User: The target is bacterial acyl carrier protein: MTNLEKYNSAFIEVFEVSEEQLNSELVYQSVNTWDSVGHMQLIAELEDTYDIMMDTDDIIDFSSYEKGKEIMKKYEVEL

The starting nanobody, numbered sequentially like the target, is: QVQLQESGGGLVQPGGSLRLSCAASGFPFRSRNMYWVRQAPEKGLEWVSTIFRGDGETYYKDSVKGRFTVSRDNAKNTLYLQMNSLKPEDAAQYYCATFVRIGGRLRLYRGQGTQVTVSS

Predicted structure:
Amino acid sequence: MTNLEKYNSAFIEVFEVSEEQLNSELVYQSVNTWDSVGHMQLIAELEDTYDIMMDTDDIIDFSSYEKGKEIMKKYEVEL
Amino acid sequence: QVQLQESGGGLVQPGGSLRLSCAASGFPFRSRNMYWVRQAPEKGLEWVSTIFRGDGETYYKDSVKGRFTVSRDNAKNTLYLQMNSLKPEDAAQYYCATFVRIGGRLRLYRGQGTQVTVSS
């Protein structure tokens, strides 16, 4: 799977969203499943997927599907 | 088999303190991120705090930052949550938790929980 496919799979699995929902409108709390626990579950899934440990500031700043793509560049995960 | 056992809950007045403990077994505790989550009646599960594996960096939900302190004792396989300045909105069943991979998917595994009640 490509890096983008793994990234998308994490969102689909954790938030139970469709591929069509993977866009700029997918932000924290935009769906019921992206609450505080869902957020930490997504971060845990991404950390396990890419074998990284995200800094506190990056976890807090991970506010949307699109912002997450920019954050992952810091960890050498090109999407 | 993964086991998590929470204890230390109870009834306190607003402004009071409690210290929760979580005894862990059946997995490599030292290498796992550990979490505290809570659930009030008729509400969903809410993340409270994280403590990372390794150097033990900690994160907190904004509403508890400065009042709650998570810590771990890797030699005793024990996770702690010190709760100070407790408010009525903190009343909940508290669970310690970790993610375990089952069938290729991460799942949040939690213990049976311990009840925290805050009332005058």

Expert: All structures and binding effects discussed here are computed predictions, not measurements.

User: How does the candidate with F52I and L106Y fare?

Expert: It is predicted to be damaging. In the starting binder, CDR2's Phe52 rests against target Glu47, Met53 and Ile59, and CDR3's Leu106 against target Ala44 and Glu45. The candidate cannot be placed reliably on the target, so contacts do not explain the loss. The starting design remains the incumbent.

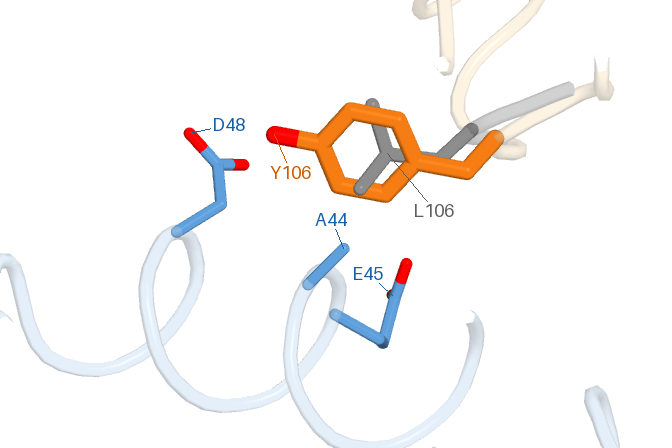
L106Y is shown near target Ala44, Glu45 and Asp48, with the old side chain gray, the new one orange and target residues blue. In every panel, a dashed line is a polar contact in that particular model; some don't hold up in repeat predictions, and the text doesn't count them.

User: What about S31N with F52R?

Expert: This pair is expected to help greatly, and becomes the incumbent. Binder Arg52 trades phenylalanine's packing for a salt bridge to target Glu47, while position 31 in CDR1 has no stable contact either way. Putting a polar side chain beside that carboxylate is the likelier cause, though neither change is tested alone.

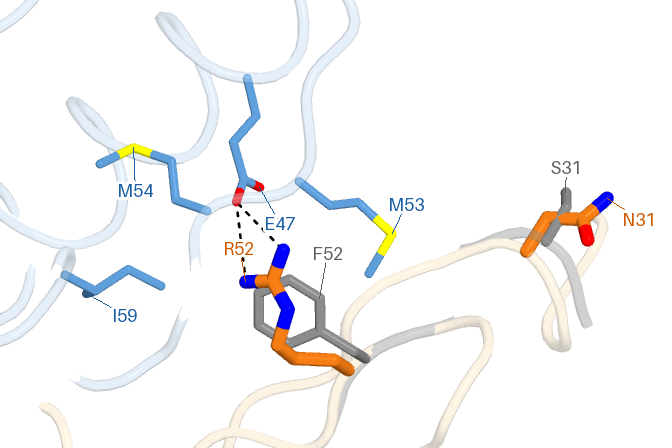
F52R and S31N are shown with target Glu47, Met53, Met54 and Ile59.

User: And R52H with R101T?

Expert: These are predicted to be severely damaging. Binder His52 touches target Met53 but loses the Glu47 salt bridge, and Thr101 in CDR3 gives up arginine's bridges to target Glu45 and Asp48. Binder Asn33 gains a hydrogen bond to target Glu47, but binder Glu57 approaches the like-charged target Asp55. Removing positive charge probably suits this acidic surface poorly.

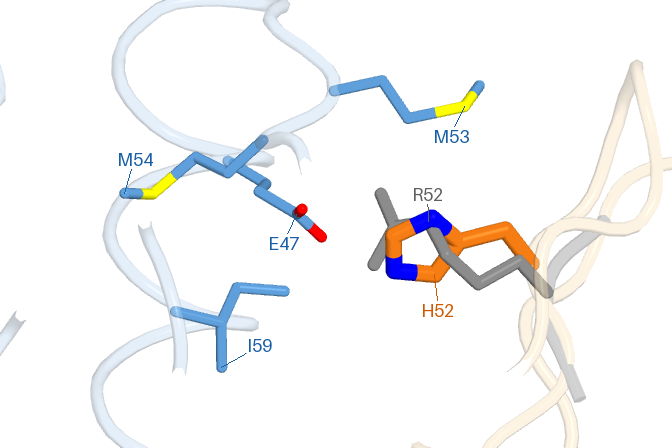
R52H appears with target Glu47, Met53, Met54 and Ile59.

User: What do Y35I and L106N do?

Expert: They are predicted to be tolerated, leaving the incumbent in place. In CDR1, Ile35 loses tyrosine's contact with target Met40. Binder Asn106 keeps the backbone hydrogen bond to target Gln41 and the contact with Ala44, and adds hydrogen bonds to Glu45 and Asp48. Those gains may offset the lost packing.

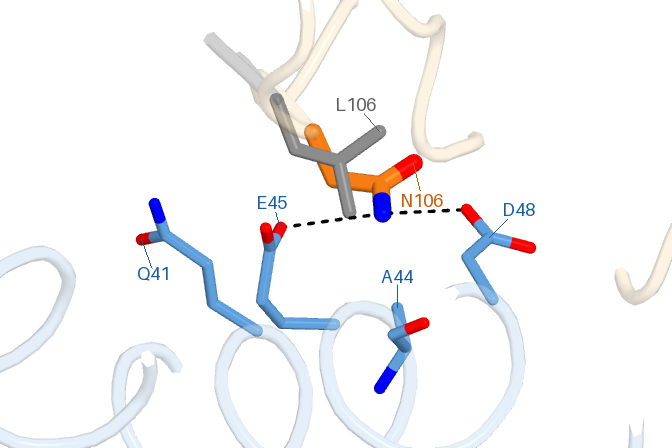
L106N appears with target Gln41, Ala44, Glu45 and Asp48.

User: How about L106A and L108I?

Expert: This candidate is expected to hurt. Binder Ala106 makes backbone hydrogen bonds to target Gln41 and Glu45, but no longer covers Ala44 and Glu45 as leucine does. Binder position 108 only grazes target Val37 in either form, so alanine's short reach seems the likelier problem.

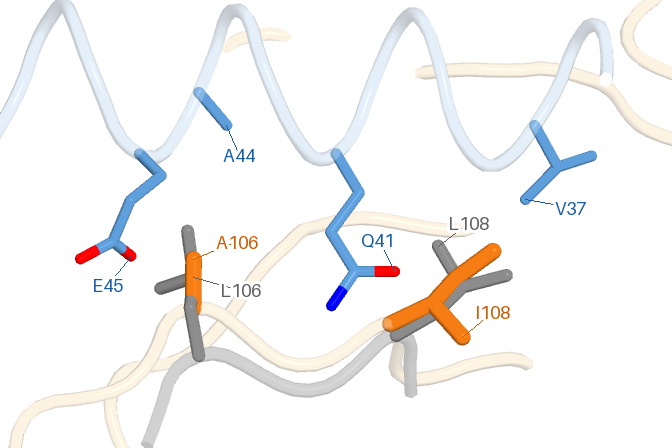
L106A and L108I are drawn with target Val37, Gln41, Ala44 and Glu45.

User: What happens with R52Q and R107L?

Expert: The pair is predicted to be advantageous and is carried forward. Binder Gln52 exchanges the salt bridge for contact with target Met53 and a hydrogen bond to the Met54 backbone. Target Glu47 now pairs with binder Asn33, and binder Val37 and Leu108 replace Tyr59 against target Met40. Binder position 107 has no lasting contact before or after. The benefit may come from engaging the target's backbone while Glu47 still has a partner.

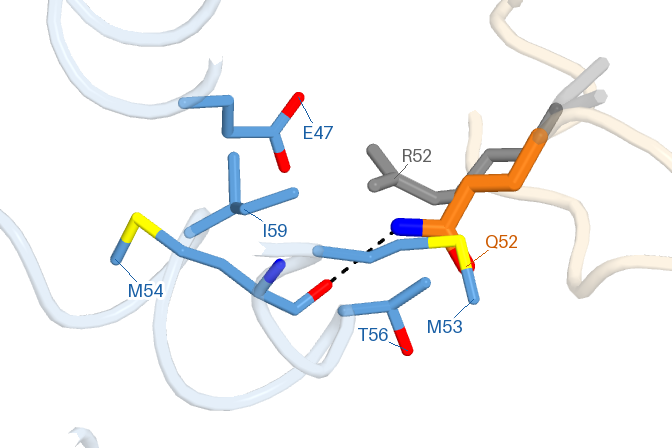
R52Q is drawn with target Glu47, Met53, Met54, Thr56 and Ile59.

User: What of Y35G with F99Y?

Expert: They are expected to hurt badly. Binder Gly35 loses contact with target Met40, as do binder Val37 and Leu108, although Tyr59 regains it. In CDR3, Tyr99 retains phenylalanine's contacts with target Met40, Gln41 and Ala44, adding a hydrogen bond to the Gln41 backbone. Since the tolerated Ile35 also loses Met40, glycine may instead leave a cavity or loosen the binder, or the added hydroxyl may fit poorly.

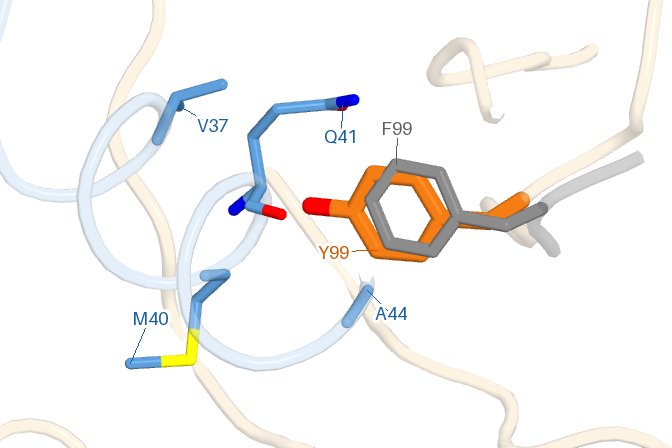
F99Y is shown with target Val37, Met40, Gln41 and Ala44.

User: And F29V with E57D?

Expert: These changes are expected to help, giving a new incumbent. Binder position 29 has no stable target contact either way, and the shorter Asp57 in CDR2 only brushes target Thr56, losing glutamate's hydrogen bond. Elsewhere, binder Tyr59 gains target Met40 and Ile60, and binder Arg105 forms a salt bridge to target Glu16, while binder Val37 and Leu108 leave Met40. The changed residues' own contacts do not explain the benefit, which may be indirect.

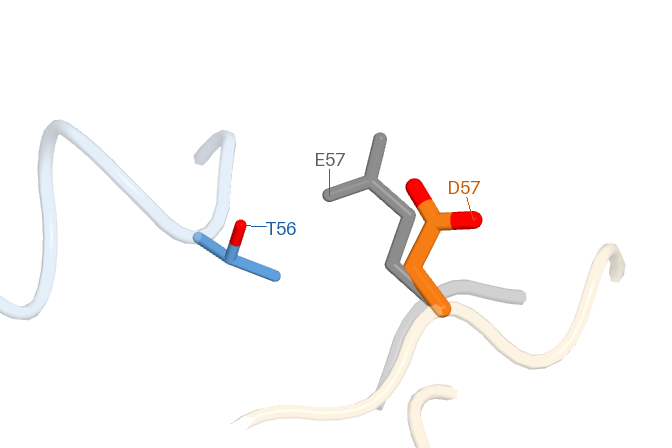
E57D is shown with target Thr56.

User: How do Y59R and R101F fare?

Expert: Together they are predicted to be highly damaging. In the incumbent, Tyr59 lies across target Met40, Thr56, Ile59 and Ile60, and binder Arg101 bridges to target Glu45 and Asp48. The candidate has no dependable modelled arrangement, but offering charge to a largely hydrophobic patch and a nonpolar ring to an acidic one plausibly mismatches both.

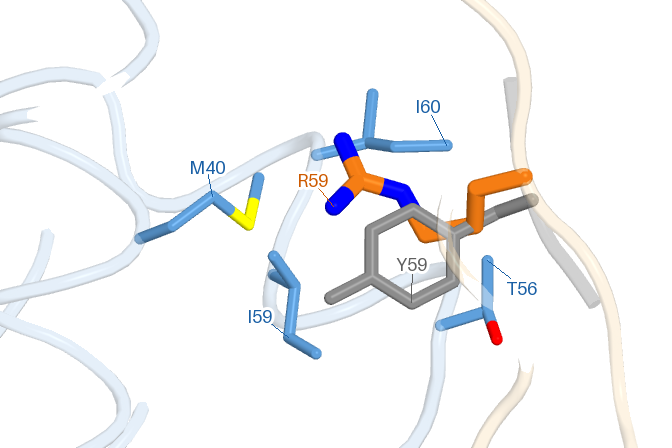
Y59R appears with target Met40, Thr56, Ile59 and Ile60.

User: What about Q52G and G54R?

Expert: This pair is expected to hurt greatly. Binder Gly52 loses the hydrogen bond to the backbone of target Met54, while binder Arg54 reaches target Met53, where glycine makes no stable contact. The lost bond may matter, and moving a glycine could also reshape CDR2.

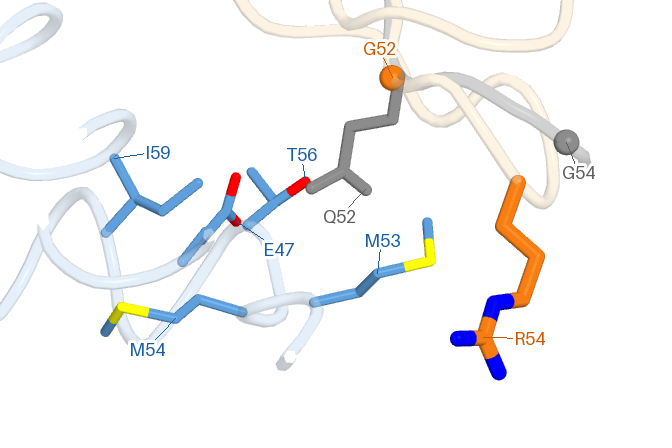
Q52G and G54R appear with target Glu47, Met53, Met54, Thr56 and Ile59.

User: And F99L with L106N?

Expert: The combination is predicted to be strongly damaging. Binder Leu99 keeps target Gln41 but loses Met40 and Ala44, while binder Asn106 adds a hydrogen bond to target Asp48. The binder's Asn33, Tyr59 and Arg105 also let go of target Glu47, Met40 and Glu16, respectively. Because L106N is tolerated in an earlier candidate, suspicion falls on losing the broad aromatic ring.

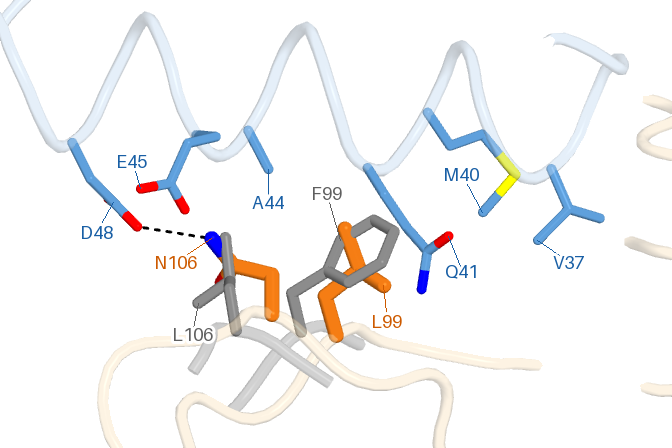
F99L and L106N are drawn with target Met40, Gln41, Ala44 and Asp48, among others.

User: What do Q52R and L106S do?

Expert: They are expected to hurt. Binder Arg52 keeps the bond to the target's Met54 backbone. Binder Ser106 gains hydrogen bonds to target Glu45 and Asp48 but loses Ala44. Binder Asp57 bonds to target Thr56 and binder Arg101 settles against Asp48, yet the links to target Ile60 and Glu16 disappear. Extra hydrogen bonds apparently do not make up for these losses.

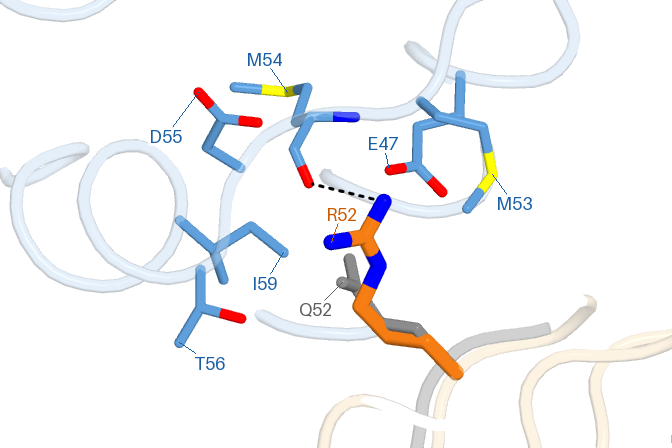
Q52R is drawn with target Glu47, Met53, Met54, Asp55, Thr56 and Ile59.

User: What if Q52R comes with L106A?

Expert: That is also predicted to be damaging. Binder Arg52 now adds a salt bridge to target Glu47 and contact with Met53, while binder Ala106 holds on only through backbone hydrogen bonds. The surrounding shifts match the previous candidate's. Every candidate with alanine or serine at 106 loses target Ala44 and fares worse, which suggests size matters there without clearing arginine of blame.

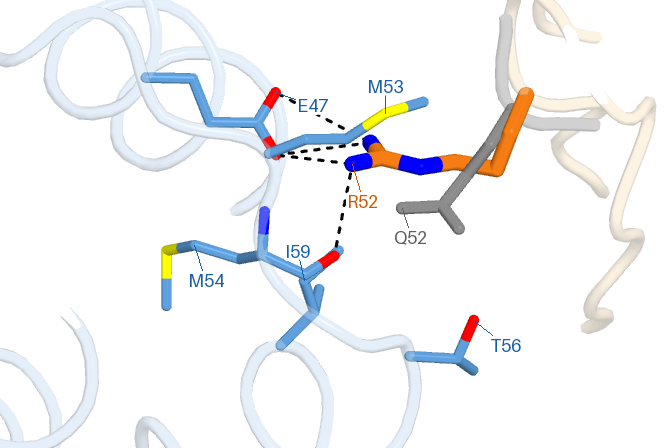
Q52R is shown with target Glu47, Met53, Met54, Thr56 and Ile59.

User: How about N33R and F99Q?

Expert: These are expected to hurt severely. In CDR1, Arg33 replaces a hydrogen bond to target Glu47 with salt bridges to Glu47 and Asp48, and also engages Ala44. Binder Gln99, however, contacts only target Gln41. Binder Gln52 switches from target Met54 to Glu47, and binder Tyr59 loses target Ile60. Added charge pairing seems unable to replace the ring against Met40.

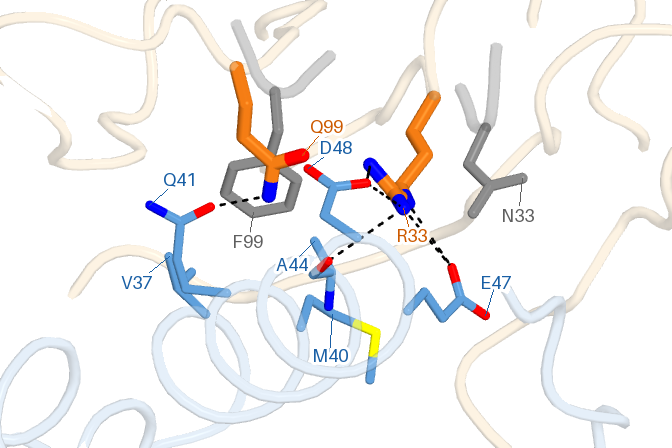
N33R and F99Q are shown with target Val37, Met40, Gln41, Ala44, Glu47 and Asp48.

User: And N33Y with T50S?

Expert: This candidate is predicted to be very damaging. Binder Tyr33 merely skims target Glu47 and Ile59, losing asparagine's hydrogen bond to Glu47. Binder position 50 has only marginal contact with target Met40 in either form, so the bulky ring replacing a compact hydrogen bond donor is the likelier cause.

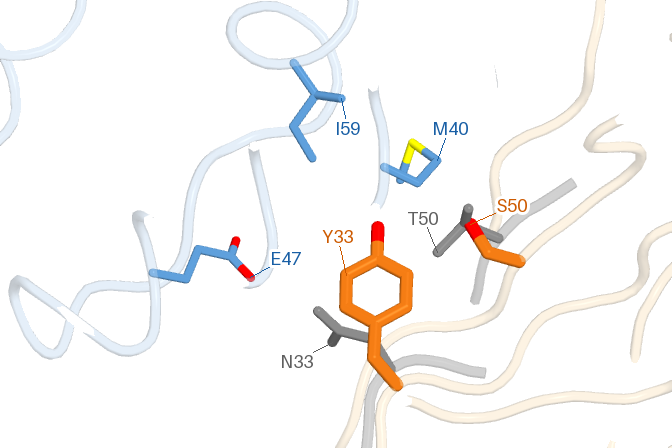
N33Y and T50S appear with target Met40, Glu47 and Ile59.

User: What happens with R53L and L106Q?

Expert: The pair is predicted to be tolerated, and the incumbent stays. Binder Leu53 lies against target Met53 as arginine does. Binder Gln106 preserves the contacts with target Gln41 and Ala44 while adding hydrogen bonds to Glu45 and Asp48. A polar residue seems acceptable here if it still reaches Ala44.

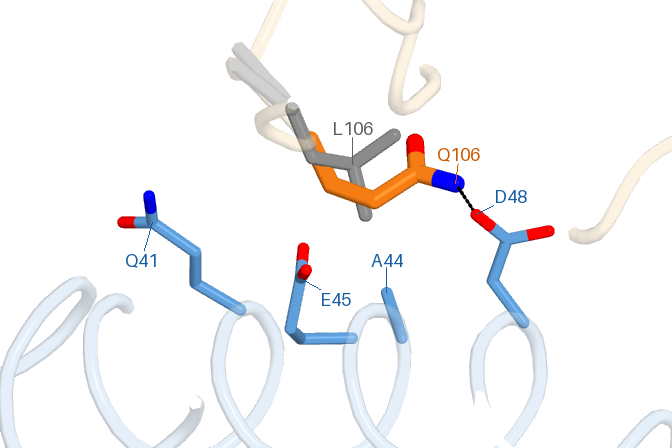
L106Q appears with target Gln41, Ala44, Glu45 and Asp48.

User: What of N31S with D55E?

Expert: They are expected neither to help nor to hurt, and are not kept. Neither binder position contacts the target consistently, before or after. Binder Arg105 loses its salt bridge to target Glu16, suggesting that this link is dispensable.

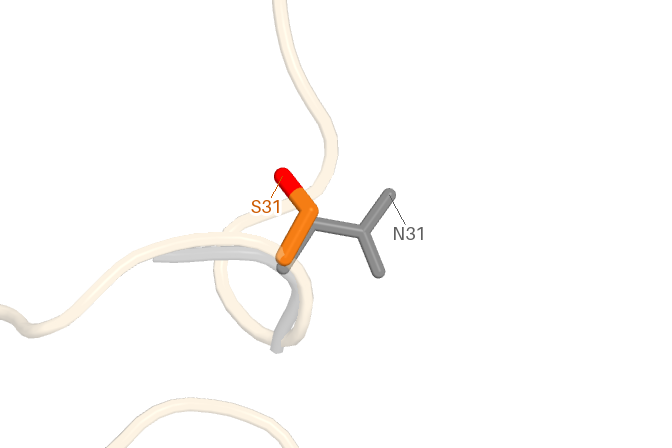
N31S is shown with no target residue near enough to draw.

User: How do R53S and Y59F fare?

Expert: These changes are predicted to be tolerated, without displacing the incumbent. Binder Ser53 retains only a glancing contact with target Met53, while binder Phe59 keeps tyrosine's contacts with target Met40, Thr56, Ile59 and Ile60. The ring appears to matter more than its hydroxyl.

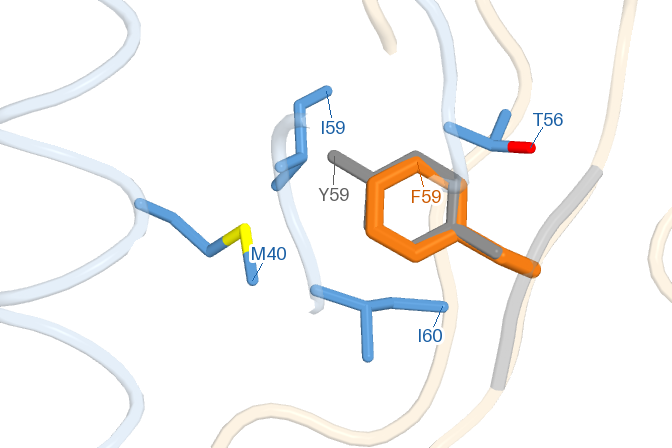
Y59F is drawn with target Met40, Thr56, Ile59 and Ile60.

User: And Q52W with R53S?

Expert: This is expected to hurt greatly. Binder Trp52 presses against target Glu47, Met53 and Ile59 but loses the Met54 backbone bond, and binder Asn33 loses its bond to Glu47. Binder Ser53 leaves target Met53. Since R53S is tolerated in the previous candidate, tryptophan probably does the harm by displacing polar contacts.

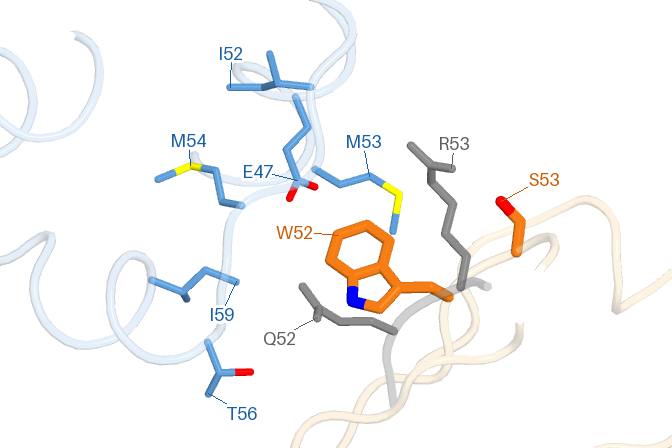
Q52W and R53S are drawn with target Glu47, Ile52, Met53, Met54, Thr56 and Ile59.

User: Which design is best overall?

Expert: The incumbent, carrying F29V, S31N, F52Q, E57D and R107L, is predicted to be far better than the start, with a confidently modelled interface. Its sequence is: QVQLQESGGGLVQPGGSLRLSCAASGFPVRNRNMYWVRQAPEKGLEWVSTIQRGDGDTYYKDSVKGRFTVSRDNAKNTLYLQMNSLKPEDAAQYYCATFVRIGGRLLLYRGQGTQVTVSS

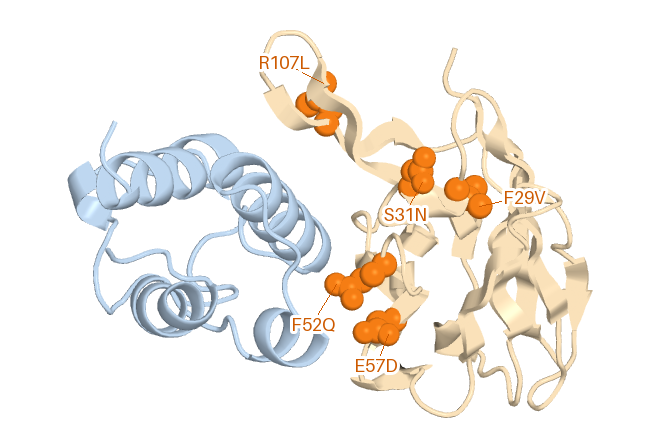
The whole final complex shows the target pale blue and the binder pale orange, with side chains that differ from the start as orange spheres.

User: What does this target want from a binder?

Expert: The predictions favor aromatic packing around target Met40, bordered by polar partners for the acidic residues. Binder Phe99 covers target Met40, Gln41 and Ala44, and tyrosine or phenylalanine at binder 59 extends that cover to target Ile59 and Ile60. Binder Tyr35 also meets Met40, while framework Leu45 and Trp47, never varied, contact the target's Ser36, Val37 and Met40 patch.

Around this core, they favor binder Arg101 facing target Glu45 and Asp48, binder Asn33 bonding to target Glu47, and a long polar side chain at binder 52, such as glutamine reaching the target's Met54 backbone. Binder 106 appears to need enough length to touch target Ala44, as leucine, asparagine and glutamine have. Binder positions 31, 53 and 55 look permissive.

In the binder, the predictions argue against aromatics or glycine at 52, bulky residues at 33, glycine at 35, very small residues at 106, and giving up Phe99, Arg101 or the ring at 59. Because the changes come in pairs, these preferences for single positions remain inferences.